# Mutating a minibinder against a bacterial plastocyanin-like domain-containing protein

Target sequence: MFTVSVDREERVKMTLPQRLTTIPRYRETDAVNAPSPRTFTLDMTMRRGWTINGRTFEMTAVADDEKVRLGDLEVWSFINQGGRGGMGMGMGMGGMSQPHPMHVHGLQFQVLRRQVEPAWQSLWDTLGPGFVDEGWHDTVLVMPGERVDILLRFTDFEGWYLYHCHILEHEDMGMMRNYRVVAS

Starting binder: HHHFDEMLDFFRRYMKNADEDNFDETFEELMDYFDKKFGNSDDEEFAKRYKYYAKRFRKAFKGAFKFFGGNGNFRMFFAFLYYMFYQLFSQ

In silico complex, binder last:
Amino acid sequence: MFTVSVDREERVKMTLPQRLTTIPRYRETDAVNAPSPRTFTLDMTMRRGWTINGRTFEMTAVADDEKVRLGDLEVWSFINQGGRGGMGMGMGMGGMSQPHPMHVHGLQFQVLRRQVEPAWQSLWDTLGPGFVDEGWHDTVLVMPGERVDILLRFTDFEGWYLYHCHILEHEDMGMMRNYRVVAS
Amino acid sequence: HHHFDEMLDFFRRYMKNADEDNFDETFEELMDYFDKKFGNSDDEEFAKRYKYYAKRFRKAFKGAFKFFGGNGNFRMFFAFLYYMFYQLFSQ
């Protein structure tokens, strides 16, 4: 990172690079999969518990839809269906649908947009001011009834990386998967 | 990070005793603790970030309070609060 010093540097503890606090934003149009985002459905099943695309954690397992190429920019969509009954039956009906703060190892990403099922819209409009989605993140909260699109680039190294719900109870129950970064 | 882990432990212990009947009081007590602990930090930049996040969170909570309090679904609220503090400490 190149730092540009100005006279303000003398008035602060350290150089304020002209917002070296901001990493250049990625453009969604540069994503290799922009028309067809890679999707991750977050769900609870009787048979497997908390799942990502119907799967739970297996130490070395990587599905075909979990392989990405080094250097690629992609859109990922996390989908947390709102369950039955929607807002008309209150937040308690979310006992089968819960919030998931999704954490992705190995990188930071930008939050592109949130799309909300109509039944949840009025509640999430109320909560929306509390989301701080701007900037760079390694975790994004996906509330019931939301689809959250993120923009991420696989820039470090080939390898095995984790992504998971950051709620410890869900992670302990196996709401975690590998993604594999392979050679371009 | 020790600060995030410490705050998470505090949050879990404090919310362990929360229920539908004391939810509003529990929220205000929790936010008062966090205001004292983080809003008065000697680190002026961190204190500014805390105040910004806390203000946005309180605004959202006040708007959603009738939904959470009336339905007793504080799991959504706790996940939201957890996420806010995770964002604060991960900056």

All structures and binding outcomes here came from computation, and none were measured.

## 1. Y82F and Q87F

Together, Y82F and Q87F were predicted to impair binding. Binder Gln87 had hydrogen-bonded to the backbone of target Val132, which phenylalanine's side chain cannot do, while binder Tyr82 had no stable contact. The mutant could not be placed reliably, leaving the cause uncertain.

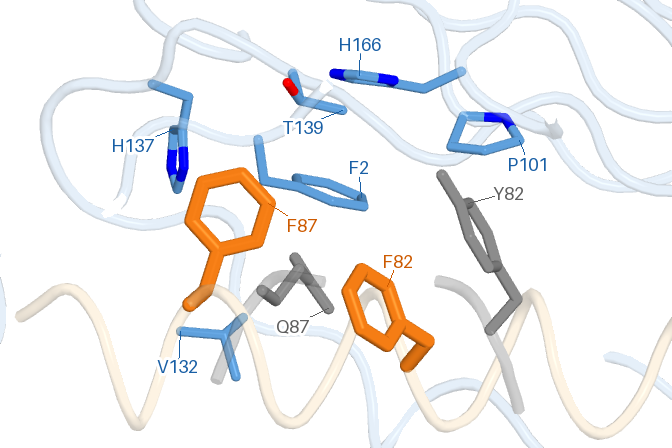
Q87F and Y82F near target Val132, His137 and Thr139, with old side chains gray, new ones orange and target residues blue. Throughout, dashed lines are the polar contacts of just the one model drawn; the text follows the consensus of the predictions, so the two can differ.

## 2. R56K and F68S

The combination of R56K and F68S was computed to be unfavorable. In helix 3, binder Arg56 had formed a salt bridge with target Glu134 and hydrogen bonds to the backbone of Pro129 and Phe131. Binder Phe68 had no persistent partner. No dependable model emerged to show what the replacements did.

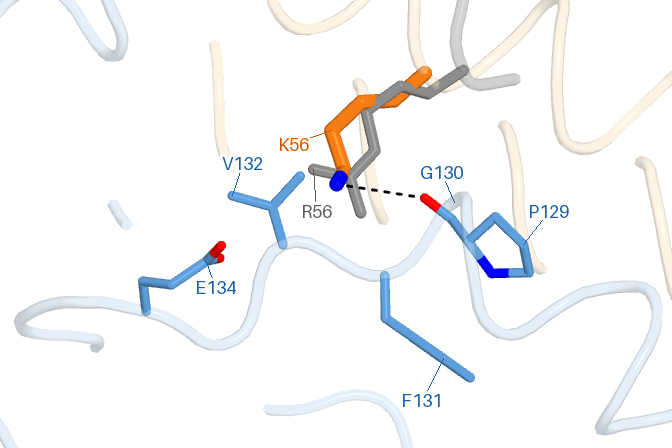
R56K beside target Pro129, Phe131 and Glu134.

## 3. F67K and F80I

With F67K and F80I, the binder was predicted to bind far better, and this became the running best. Binder Phe80 in helix 4 had rested against target Gly130 and Phe131. As the binder repositioned, Ile80 met target Pro99, Leu127, Leu141 and Met143, a nonpolar patch that plausibly suits a compact, branched side chain. Binder position 67 traded target Leu123 for a glancing contact with Thr126. Neither mutation was tested alone.

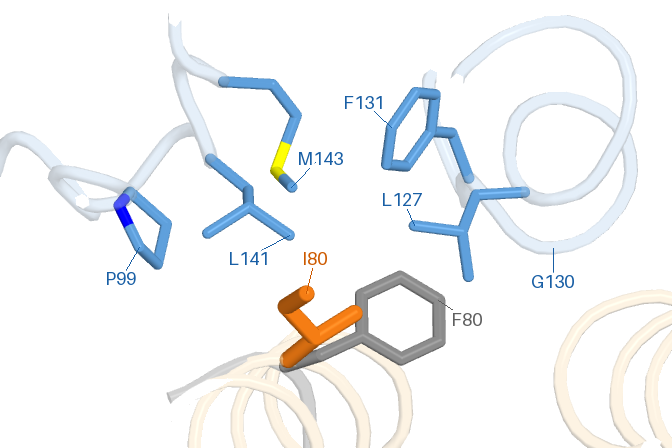
F80I among target Pro99, Leu127, Gly130, Phe131, Leu141 and Met143.

## 4. R56K

On its own, R56K was inferior to the running best by the score. Lysine kept the hydrogen bond to the backbone of target Pro129 but lost arginine's packing against that residue, and binder Gln91 lost its bond to target His137. Positive charge alone was apparently not enough.

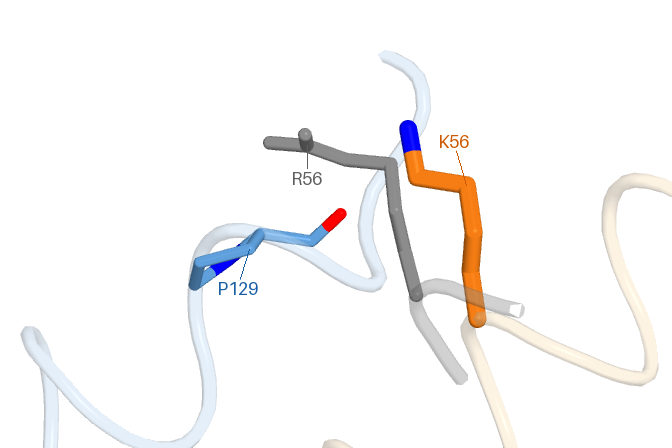
R56K next to target Pro129.

## 5. R75V

R75V was predicted to impair binding severely. Binder Arg75 had lain against target Met93, whereas the short valine met Pro99 in a shifted complex. A backbone hydrogen bond between binder Gly72 and target Met93 also disappeared, suggesting that the long side chain had helped hold this flexible target loop.

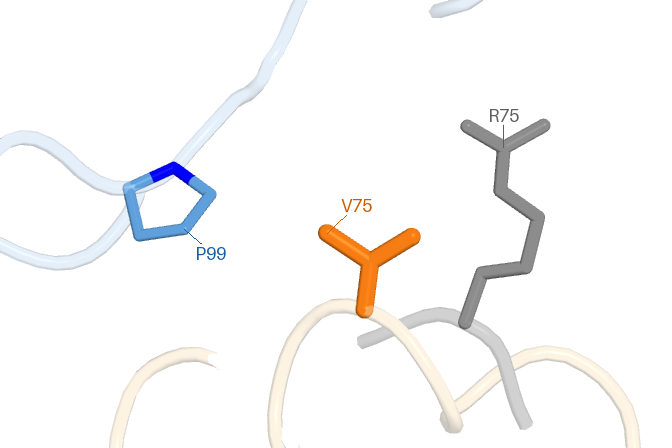
R75V near target Pro99, with the old binder laid onto the new pose.

## 6. F68G and Q87N

Pairing F68G with Q87N was computed to be unfavorable. Glycine gave up binder Phe68's hydrophobic contacts with target Met87 and Leu123. Binder Asn87 hydrogen-bonded to target His137, replacing glutamine's bond to the Thr139 backbone. The binder docked differently, and either change could have been responsible.

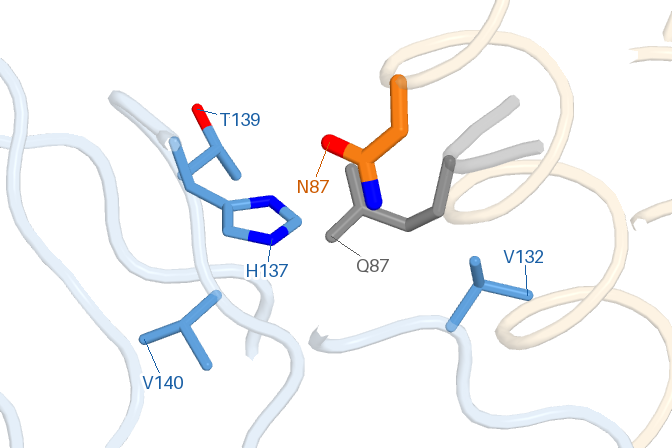
Q87N beside target Val132, His137 and Thr139.

## 7. F57L and I80F

The mutant carrying F57L and I80F was predicted to bind far worse. Binder Leu57 lost phenylalanine's contacts with target Gly130 and Val132. Binder Phe80 returned to target Gly130 and Phe131, leaving the patch that isoleucine had occupied. This fit a preference for isoleucine at 80, though the loss at 57 may also have mattered.

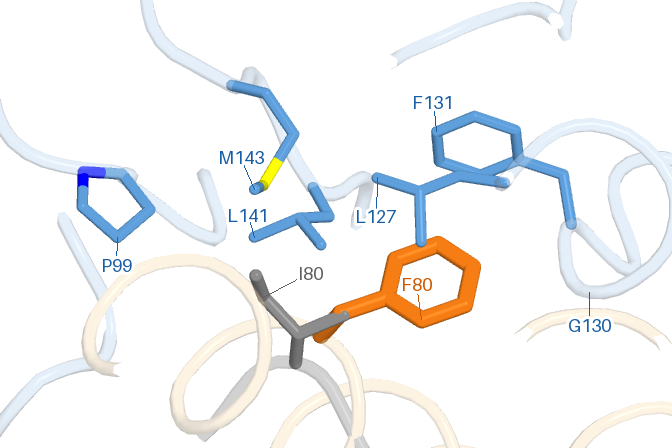
I80F among target Pro99, Leu127, Gly130, Phe131, Leu141 and Met143.

## 8. Y86T

By the score, Y86T was inferior. Binder Tyr86 had hydrogen-bonded to target Asp138 and leaned on Thr139, and threonine kept neither contact. It also has a hydroxyl, but was probably too short to reach the carboxylate.

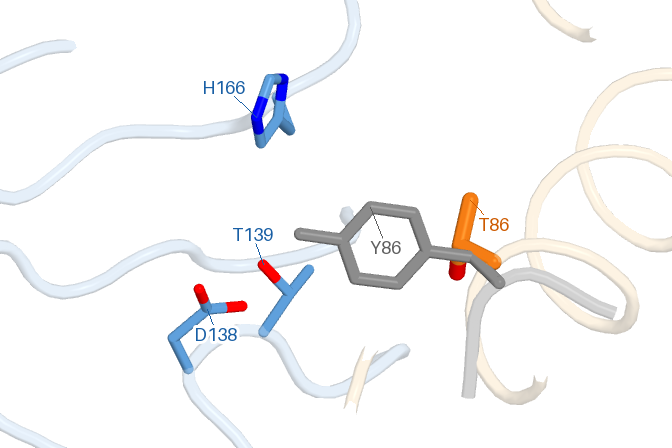
Y86T near target Asp138 and Thr139.

## 9. Y53W and Q91F

Y53W with Q91F was predicted to impair binding. Binder Tyr53 had touched target Val132, and the terminal Gln91 had hydrogen-bonded to target His137 and the Glu134 backbone. The binder moved, and neither larger ring found a lasting partner.

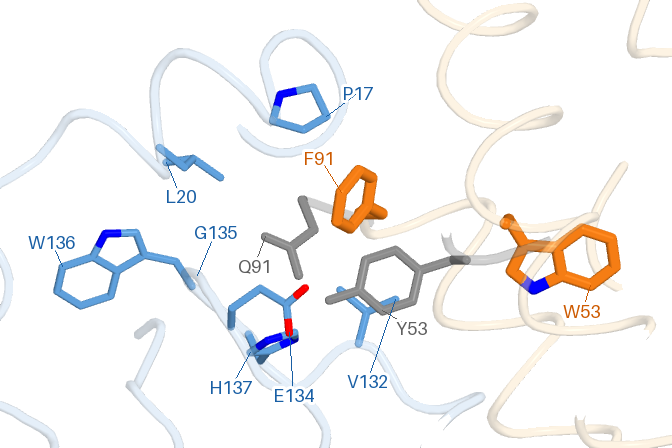
Q91F and Y53W around target Val132, Glu134 and His137.

## 10. A79M

A79M was computed to be favorable and joined the running best. Binder Ala79 had only grazed target Ile167, while methionine reached both Ile167 and Pro99. Its longer, flexible side chain probably filled space against these nonpolar residues. Binder Gln87 also gained a bond to the target's Val132 backbone.

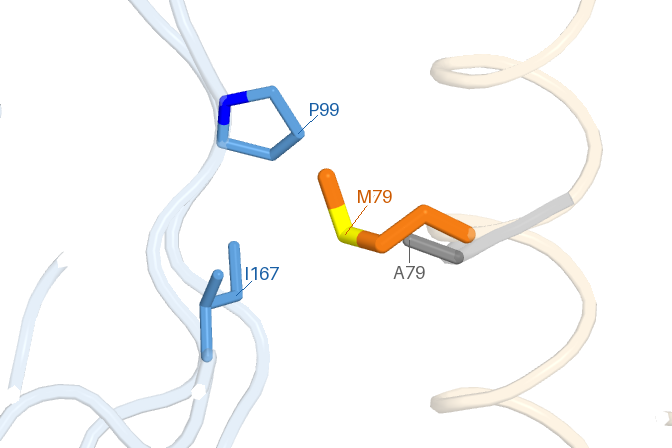
A79M beside target Pro99 and Ile167.

## 11. R56F and F68T

Introducing R56F and F68T gave a binder predicted to bind worse. Binder Phe56 touched target Leu127, Pro129 and Gly130 but could not keep arginine's backbone hydrogen bond. Binder Phe68 had covered target Ser122, Leu123 and Thr126, of which threonine retained only Leu123. Either loss could have outweighed the new packing.

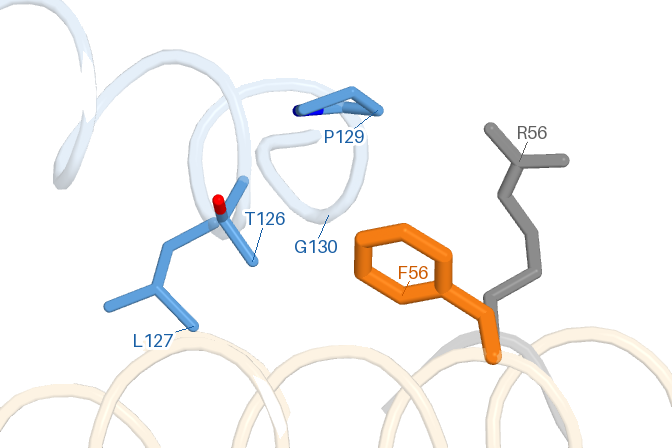
R56F near target Leu127, Pro129 and Gly130, with the old binder laid onto the new pose.

## 12. Q87N

Q87N alone was about level with the running best by the score, and was not kept. Binder Gln87 had bonded to the backbone of target Val132, Thr139 and Leu141. The shorter asparagine kept the Thr139 bond and added one to target His137, which may have compensated.

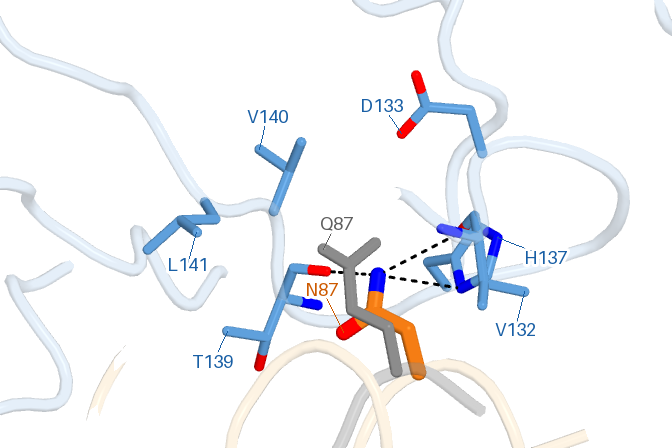
Q87N among target Val132, His137, Thr139 and Leu141.

## 13. F34M and Q91S

F34M plus Q91S was predicted to improve binding, and both were carried forward. Binder position 34 in helix 2 stayed away from the target. Binder Ser91 nestled against target His137, replacing glutamine's bond to the Glu134 backbone.

As the complex adjusted, binder Arg12 gained a salt bridge with target Glu169 and binder Asn73 bonded to the target's Gly92 backbone, although binder Met79 lost its contacts. The benefit may have been indirect and could not be assigned to either mutation.

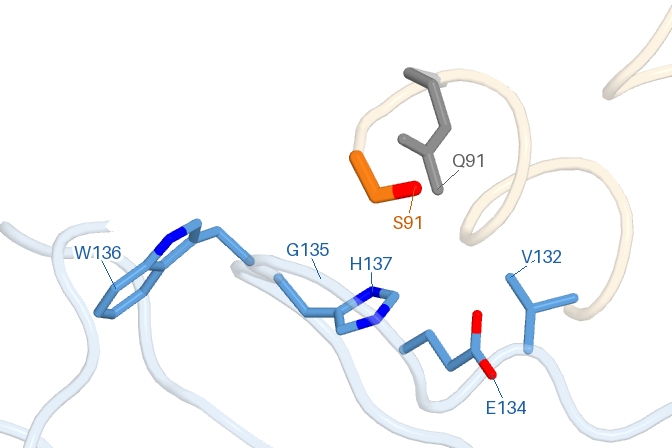
Q91S near target Glu134 and His137.

## 14. G72E and Q87N

Combined, G72E and Q87N were computed to be unfavorable. Binder Gly72, in the loop before helix 4, had brushed target Gly92, but glutamate found no partner, and neighboring Asn73 lost its bond to that residue. Binder Asn87 again bonded to target His137 and Thr139. Since Q87N had been neutral in an earlier background, G72E was the likelier cause, perhaps by restricting the loop.

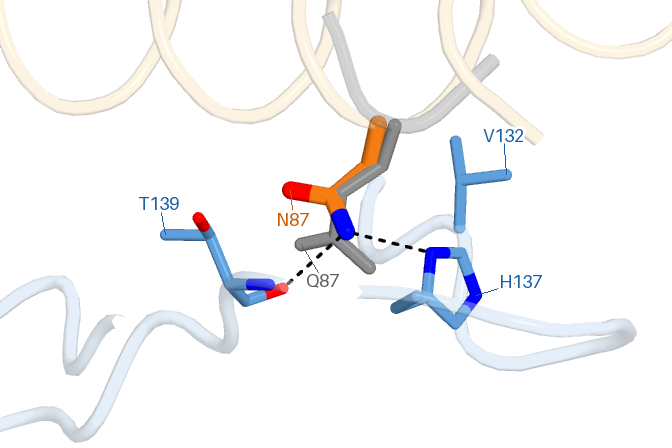
Q87N beside target Val132, His137 and Thr139, with the old binder laid onto the new pose.

## 15. S90K

The S90K mutant was predicted to bind worse. Like serine, binder Lys90 only skimmed target Gln108, Trp136 and Asp138, forming no salt bridge with the aspartate. Binder Arg12 lost its pairing with target Glu169, but the local contacts did not explain the decline.

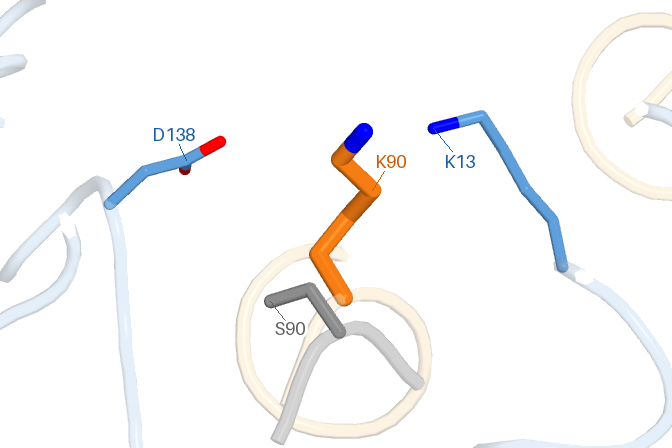
S90K with target Lys13 and Asp138, with the old binder laid onto the new pose.

## 16. Y52G and F68L

Y52G together with F68L was far inferior by the score. Binder Phe68 had spanned target Met87, Ser122, Leu123 and Thr126, whereas leucine reached only Leu123. Binder position 52 had no stable contact before or after, but glycine may have destabilized helix 3, so both mutations remained suspects.

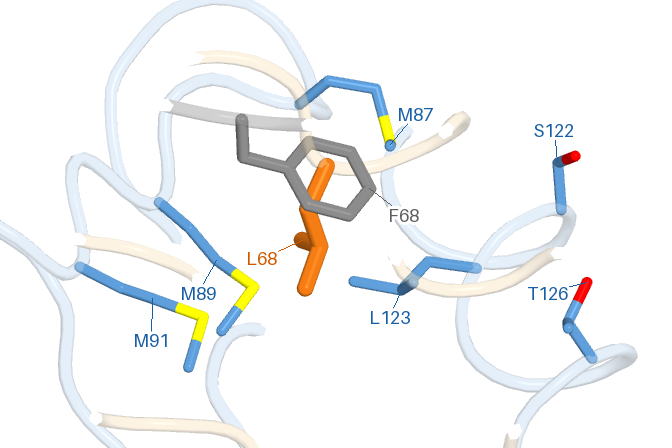
F68L among target Met87, Ser122, Leu123 and Thr126.

## What this target wants from a binder

The best design overall was mutant 13, carrying F34M, F67K, A79M, F80I and Q91S. It had a confidently modelled interface and was predicted to bind far better than the starting binder.

Final binder: HHHFDEMLDFFRRYMKNADEDNFDETFEELMDYMDKKFGNSDDEEFAKRYKYYAKRFRKAFKGAFKKFGGNGNFRMFFMILYYMFYQLFSS

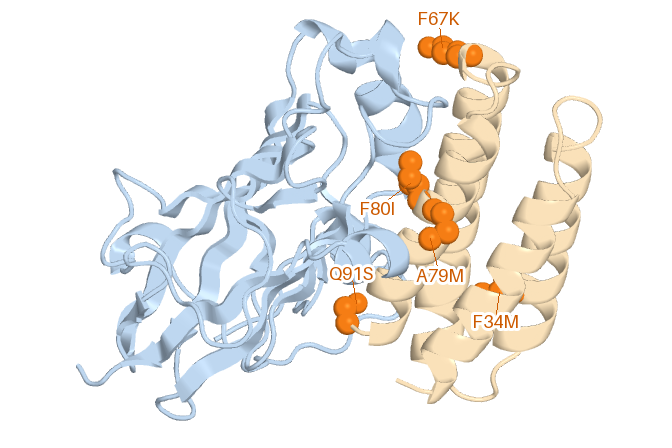
The final complex, with the target pale blue, the binder pale orange and side chains that differ from the start as orange spheres.

The predictions favor a hydrophobic center built from binder helices 3 and 4: isoleucine at 80 against target Pro99 and Met143, phenylalanine at 57 over Gly130 and Val132, and phenylalanine at 68 over the helix containing Leu123. Support for these came from paired mutations. Binder Met76, Phe77, Tyr83 and Met84 added packing but were never varied. Methionine was favored over alanine at 79, though its contacts did not persist.

Around that center, the predictions favor arginine at binder 56 for target Pro129, tyrosine at 86 for target Asp138, and an amide side chain at 87 for the backbone around target Thr139. They also favor keeping binder Arg75 and, more tentatively, Gly72 and small polar residues at 90 and 91. They argue against shortening Arg75 or Tyr86, swapping Arg56 for lysine, or putting lysine at 90, and every mutant that replaced Phe68 with something smaller fared worse.